User: Which surface does the binder cover on this target, a Mur ligase C-terminal domain-containing protein from Cyclobacteriaceae?

Target: MINTMAAIAAARSIGLEWAGISAALQNFVNAPHRLEYVGSISGVEFYNDSKATNVDAVWYALDSFEKPLILIMGGTDKGNDYSQIDELVRNKVKTIVALGIDNSKIEKHFKGYAKDVASTDSVFNAIEIAFMKAKPGDVVLLSPACASFDLFKNYEDRGDRFKEAFHALKNKVESNQKAST

Starting binder: DSLRVASFDIPPGDLRNKNGKKVTSVLGEIYLMPVNDNGDTLVFLSLRVRDEDGRITDYVSSVLLPN

Predicted starting complex, target first:
Amino acid sequence: MINTMAAIAAARSIGLEWAGISAALQNFVNAPHRLEYVGSISGVEFYNDSKATNVDAVWYALDSFEKPLILIMGGTDKGNDYSQIDELVRNKVKTIVALGIDNSKIEKHFKGYAKDVASTDSVFNAIEIAFMKAKPGDVVLLSPACASFDLFKNYEDRGDRFKEAFHALKNKVESNQKAST
Amino acid sequence: DSLRVASFDIPPGDLRNKNGKKVTSVLGEIYLMPVNDNGDTLVFLSLRVRDEDGRITDYVSSVLLPN
């Protein structure tokens, strides 16, 4: 929610009670790990959908965005059929960053649908790859389609490490911009 | 937008990946990305490692080059 402060200012200008503003703000905040907005770097937005442990959930996540996507996906595959998202990937996804111990199924399946497929076993490396390939207006989306147990304790750990990796990159990029900090 | 400014093959020698497979190619690339209007640039080093089974592992790291 980039414009939370603007929404507060607008509500106050029309005389809404503080209690009503607080309730509206709670509805603004996404649940953790479910299409959770994490932040932006240089006009590239980052979303955490680590709770997406099956292909159906990824379909809904991809459908939710109109901006070009860099999709981070992978993990413990339980017989997934990725064909369900083929058309959304072809139409919306610039790059897939496969994140898992064994990414061969994702690499093989999407070779004909994604323009670019990268492969890593580190979420910190996945963030670097994703940002390198992004441009302003793009969205980096973690929506794995897989259980997380190959690299992480659970999907919350995967989402938390993704956010940690985001903040590490953001701090690096912005370290020279804030002269007064 | 990142801009590729270098591309080079690194001889794999006797390298093996963490799965014990022989590395058959290493492609290095350098990208530059302007990250703000101050002239700061993020410099990426990208390595794409391919093994004898055709599997790919990508390694990317970056450093901020202040104006």
């Amino acid at each position: 929610m980039i414009n939370t402060m603007a929404a507060i200012a607008a509500a106050r200008s029309i005389g809404l009670e503080w209690a009503g503003i607080s309730a509206a703000l709670q509805n603004f905040v996404n649940a953790p790990h479910r299409l959770e907005y994490v932040g932006s770097i240089s006009g590239v937005e980052f979303y955490n959908d680590s709770k997406a442990t099956n292909v159906d959930a990824v379909w809904y996540a991809l459908d939710s965005f109109e901006k070009p996507l860099i999709l981070i996906m992978g993990g413990t595959d339980k017989g997934n059929d990725y064909s369900q998202i083929d058309e959304l990937v072809r139409n919306k996804v610039k790059t897939i960053v496969a994140l898992g111990i064994d990414n061969s199924k994702i690499e093989k399946h999407f070779k004909g649908y994604a323009k670019d497929v990268a492969s890593t076993d580190s979420v910190f490396n996945a963030i670097e790859i994703a940002f390198m390939k992004a441009k302003p207006g793009d969205v980096v989306l973690l929506s794995p389609a897989c259980a997380s147990f190959d690299l992480f304790k659970n999907y919350e750990d995967r989402g938390d490490r993704f956010k940690e990796a985001f903040h590490a990159l953001k701090n690096k990029v912005e370290s020279n911009q804030k002269a007064s900090t | 937008d990142s801009l590729r400014v270098a591309s080079f093959d690194i001889p794999p020698g006797d390298l093996r990946n963490k799965n014990g497979k022989k590395v058959t190619s290493v492609l290095g690339e350098i990208y530059l990305m302007p990250v703000n209007d101050n002239g700061d640039t993020l410099v990426f080093l990208s390595l794409r490692v391919r093994d004898e089974d055709g599997r790919i592992t990508d390694y990317v790291s970056s450093v901020l080059l202040p104006n």

Expert: The binder's sheet lies across the target helix carrying E128, F131 and M132. It also reaches the target strand around S119 and a later helix bearing K172 and V173. All structures here, and all verdicts on whether binding rises, falls or holds, are computed rather than measured.

User: What does the first trial, M33F in the binder's second strand, do?

Expert: Predicted affinity is much lower. Methionine rests against the target's F131 and M132, whereas phenylalanine keeps only F131. A rigid ring may fit here less easily than a flexible chain.

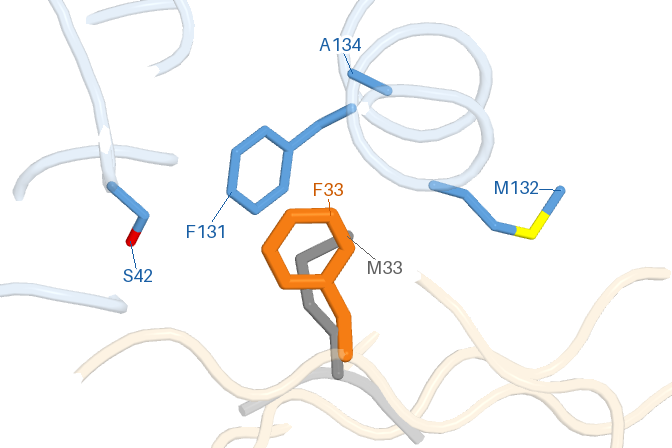
M33F near the target's F131 and M132, with the old side chain gray, the new one orange and target residues blue. Dashes in these pictures mark polar contacts in a single prediction; a bond that most other predictions lack is treated as absent in the text.

User: And D58N, in the fourth strand?

Expert: It is expected to help, and becomes the running best. Both residues hydrogen-bond to the target's S119 backbone. Asparagine gives up contact with A118, but lies against S119 and adds a hydrogen bond to T120 involving the backbone. A neutral amide is probably easier to tuck beside this strand than a charged carboxylate.

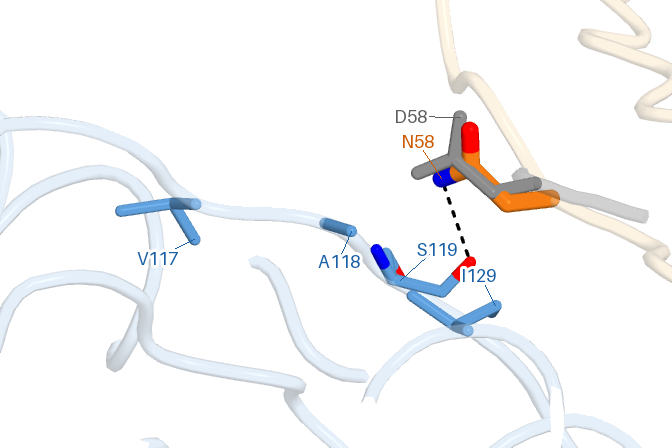
D58N beside the target's V117, A118 and S119.

User: What about N19R, in a loop, together with M33K?

Expert: This is a better predicted binder, so both swaps carry forward. Arginine reaches the target's I101, where asparagine has no steady partner. Lysine loses M132 but keeps F131 and hydrogen-bonds to the backbone of F131 and A134, plausibly offering its amine to carbonyls at the helix end. The binder's R55 also gains a salt bridge to the target's D102. This trial cannot divide the credit between the swaps.

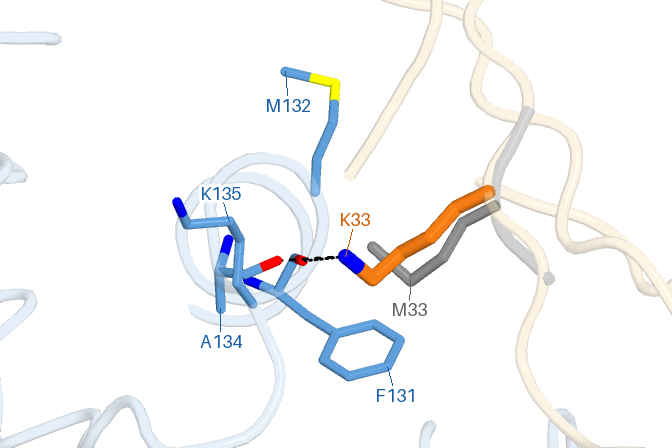
M33K beside the target's F131, M132, A134 and K135.

User: How does V60I fare, in the fourth strand?

Expert: It is inferior to the running best by the computed score. Like valine, isoleucine touches the target's E128, I129 and M132, and it adds packing against N125. However, the binder's F44 loses the target's F131, so the extra bulk may disturb neighboring contacts.

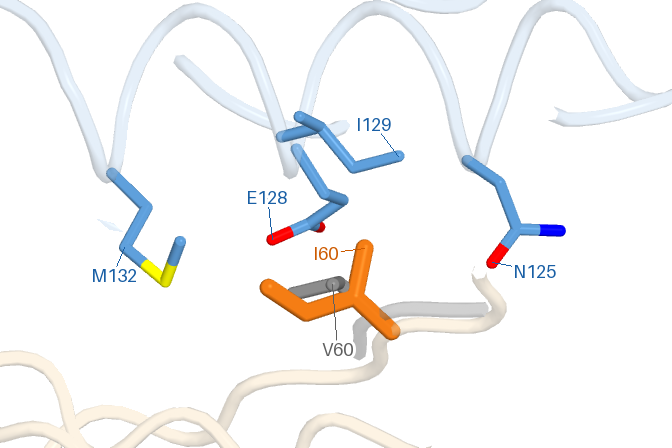
V60I among the target's N125, E128, I129 and M132.

User: Suppose the third strand takes L42E?

Expert: That is expected to hurt badly. Leucine nestles against the target's F131 and V173, while the glutamate variant cannot be placed reliably. Burying a charge on that oily patch is the likely cost.

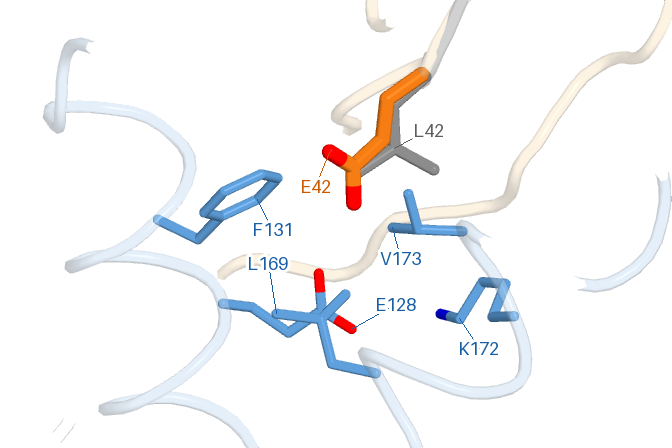
L42E laid onto the earlier design's pose, near the target's F131, L169 and V173.

User: And F44Y with S46L, along the same strand?

Expert: Predicted affinity is lower. Phenylalanine contacts the target's F131 and M132; tyrosine keeps M132 and hydrogen-bonds to its backbone, but loses F131. Position 46 only grazes M132 with either side chain, and the binder's V60 loses that methionine. Weaker nonpolar packing may outweigh the new bond, though neither swap is isolated.

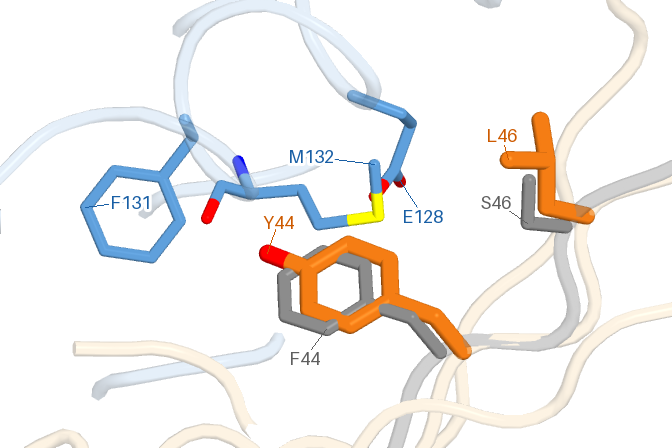
F44Y and S46L near the target's E128, F131 and M132.

User: What happens with the loop swap K18Y plus V60N?

Expert: The pair makes a far poorer predicted binder. Tyrosine touches the target's I101 and D121, but forfeits lysine's salt bridge and hydrogen bond to D121. Asparagine retains valine's partners while putting a polar group against the target's I129 and M132, and the binder's F44 again loses F131. Either swap could be responsible.

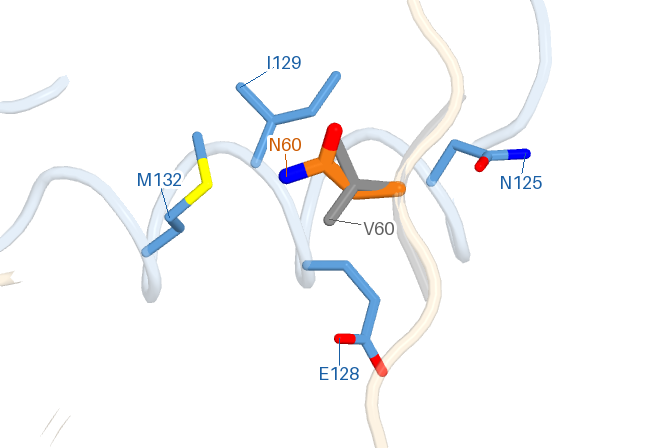
V60N facing the target's N125, E128, I129 and M132.

User: How about R19W?

Expert: It is expected to hurt. Tryptophan meets the target's I101 just as arginine does, but other links vanish: the binder's R55 salt bridge to D102, its T57 contact with T120 and its K18 hydrogen bond to D121. The broad ring may unsettle this acidic edge, where arginine's charge is a natural match.

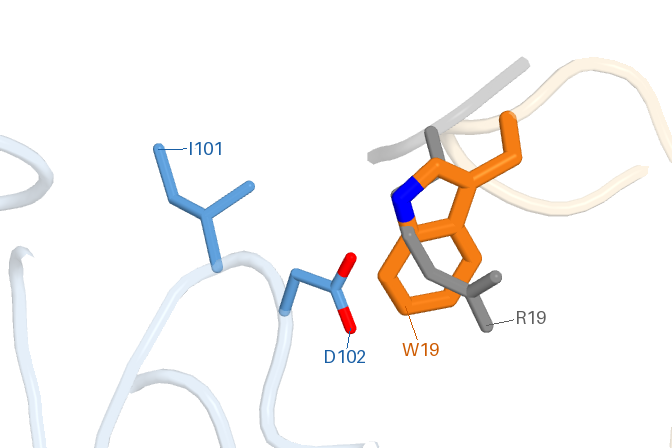
R19W beside the target's I101 and D102.

User: What does F44H do?

Expert: Predicted affinity is far lower. Phenylalanine's fit against the target's F131 and M132 gives way to an uncertain binding arrangement. Histidine is aromatic too, but probably too small and polar for this spot.

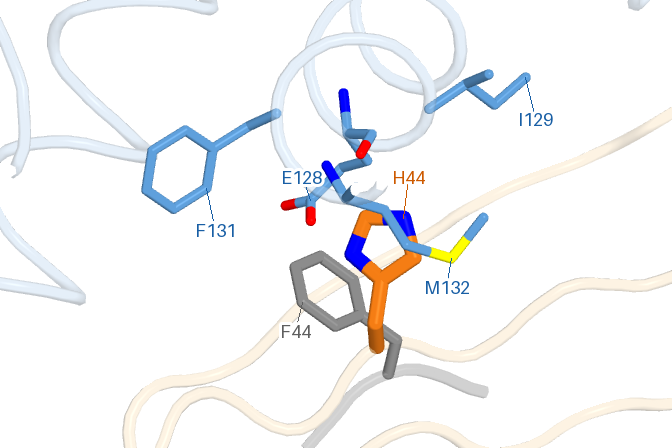
F44H laid onto the earlier design's pose, near the target's E128, F131 and M132.

User: And V60Y?

Expert: By the computed score it is far inferior. Tyrosine keeps valine's target partners, yet the binder's F44 trades the target's F131 for E128. That F131 contact also disappears with isoleucine and in the asparagine variant, suggesting that valine's compact, nonpolar shape lets F44 sit well.

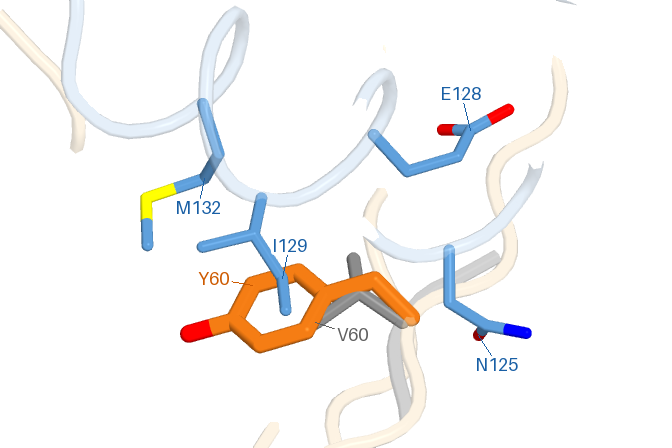
V60Y against the target's N125, E128, I129 and M132.

User: What comes of T57D with Y59F, both in the fourth strand?

Expert: The result is a poorer predicted binder. Threonine leans on the target's T120, whereas aspartate merely brushes S119. Phenylalanine lacks tyrosine's hydroxyl, loses the hydrogen bond to the target's D121 and scarcely reaches N125. The lost bond and the extra negative charge near D121 could both contribute.

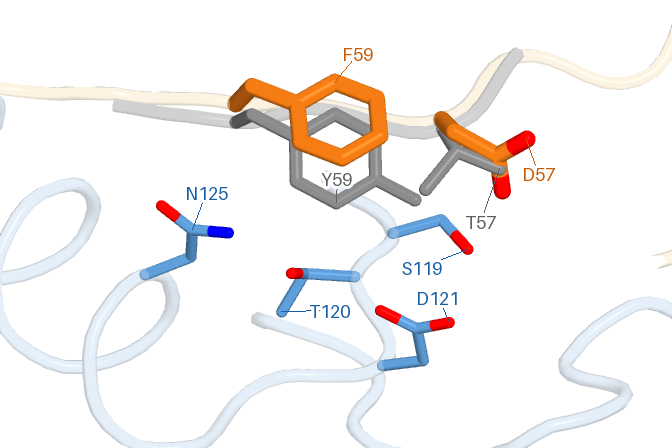
T57D and Y59F beside the target's S119, T120, D121 and N125.

User: What about D1N, at the binder's N-terminus?

Expert: Predicted affinity is higher, making this the running best. Aspartate rests against the target's K135, while asparagine only skims A134, K135 and P136. These contacts do not explain the gain.

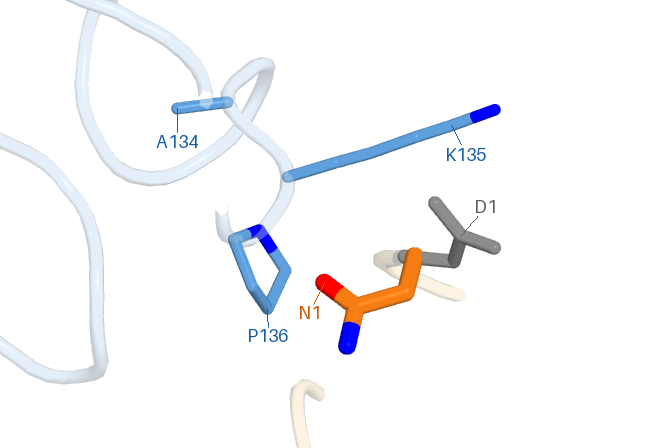
D1N near the target's A134, K135 and P136.

User: And K33L?

Expert: This swap is expected to hurt. Leucine preserves contact with the target's F131 but cannot make lysine's hydrogen bonds to the F131 and A134 backbone. Together with the phenylalanine result, this suggests that a flexible chain with a hydrogen-bonding tip suits the site better than nonpolar bulk.

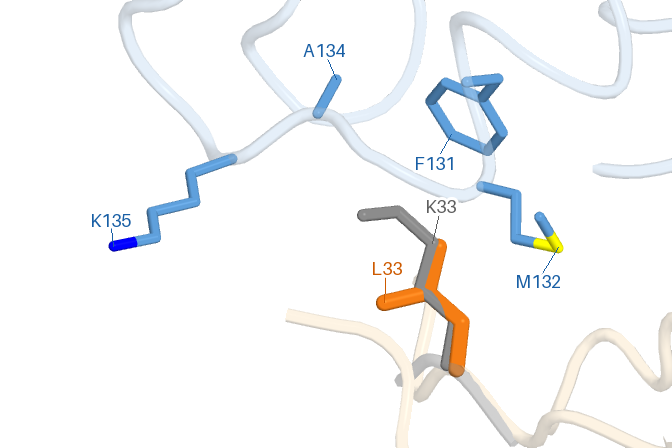
K33L beside the target's F131, M132 and A134.

User: How does V60Y do alongside S62R, on the same strand?

Expert: It is a much poorer predicted binder. In the running best, valine meets the target's I129 and M132, and serine hydrogen-bonds to E128 and K172; with both enlarged, no dependable complex emerges. Crowding is plausible, but V60Y scores badly alone, so arginine's share is unclear.

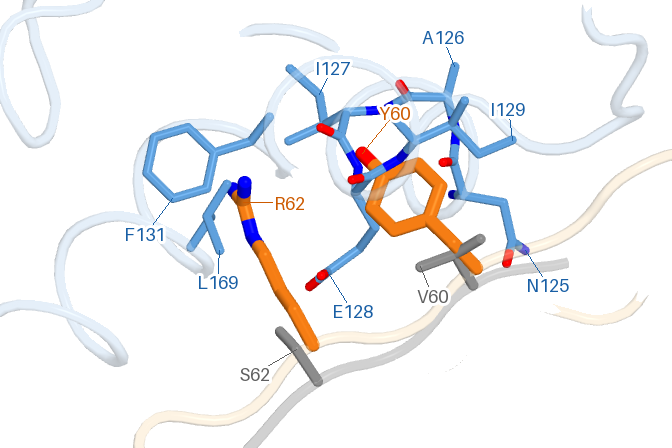
V60Y and S62R laid onto the earlier design's pose, near the target's N125, E128, I129 and F131.

User: And L42R with F44Y?

Expert: Predicted affinity is much lower. The original leucine and phenylalanine together cover the target's F131, V173 and M132, and the variant's placement is uncertain. The swaps are not separated, but the result fits the idea that position 42 tolerates neither charge.

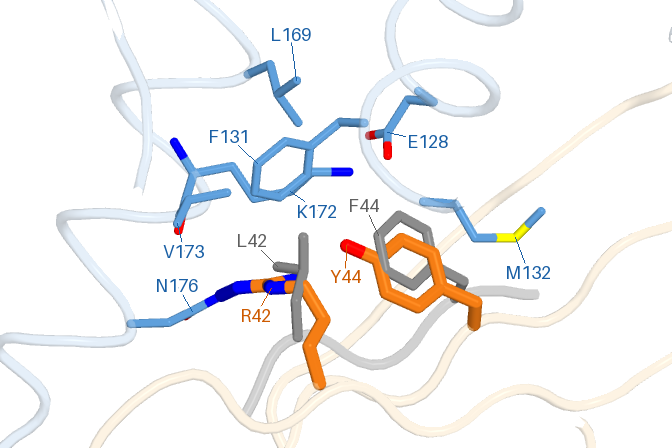
L42R and F44Y near the target's F131, M132 and V173.

User: Which design is best overall?

Expert: The one carrying D1N, N19R, M33K and D58N. It is a far better predicted binder than the start, with a confidently modelled interface.

Final binder: NSLRVASFDIPPGDLRNKRGKKVTSVLGEIYLKPVNDNGDTLVFLSLRVRDEDGRITNYVSSVLLPN

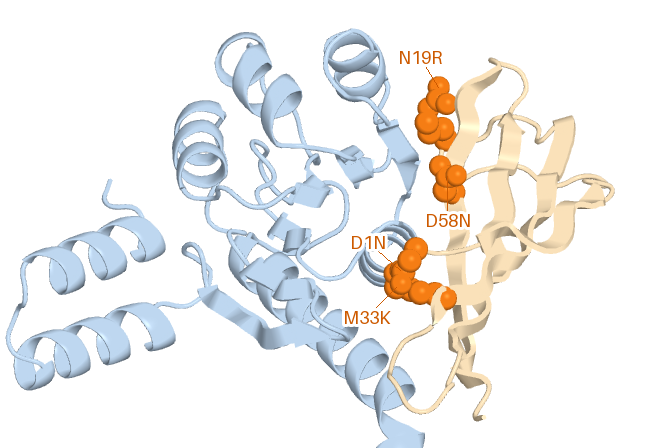
The final complex, with the target pale blue, the binder pale orange and side chains that differ from the start as orange spheres.

User: So what does this target want from a binder?

Expert: The predictions favor a snug nonpolar center: the binder's L42, F44 and V60 over the target's I129, F131, M132 and V173. Around it, they favor lysine at binder position 33 to bond with the helix end, and neutral asparagine at 58 beside the target's S119. Asparagine is also preferred at position 1, for unclear reasons.

Near the target's acidic D102 and D121, the favored design offers positive charges and hydrogen-bond donors through K18, R19, R55 and Y59, while its S62 bonds to the target's E128 and K172. Most of these are not tested singly. The predictions argue against charge at binder position 42, polar rings at 44, larger or polar side chains at 60, leucine or phenylalanine at 33, and tryptophan at 19.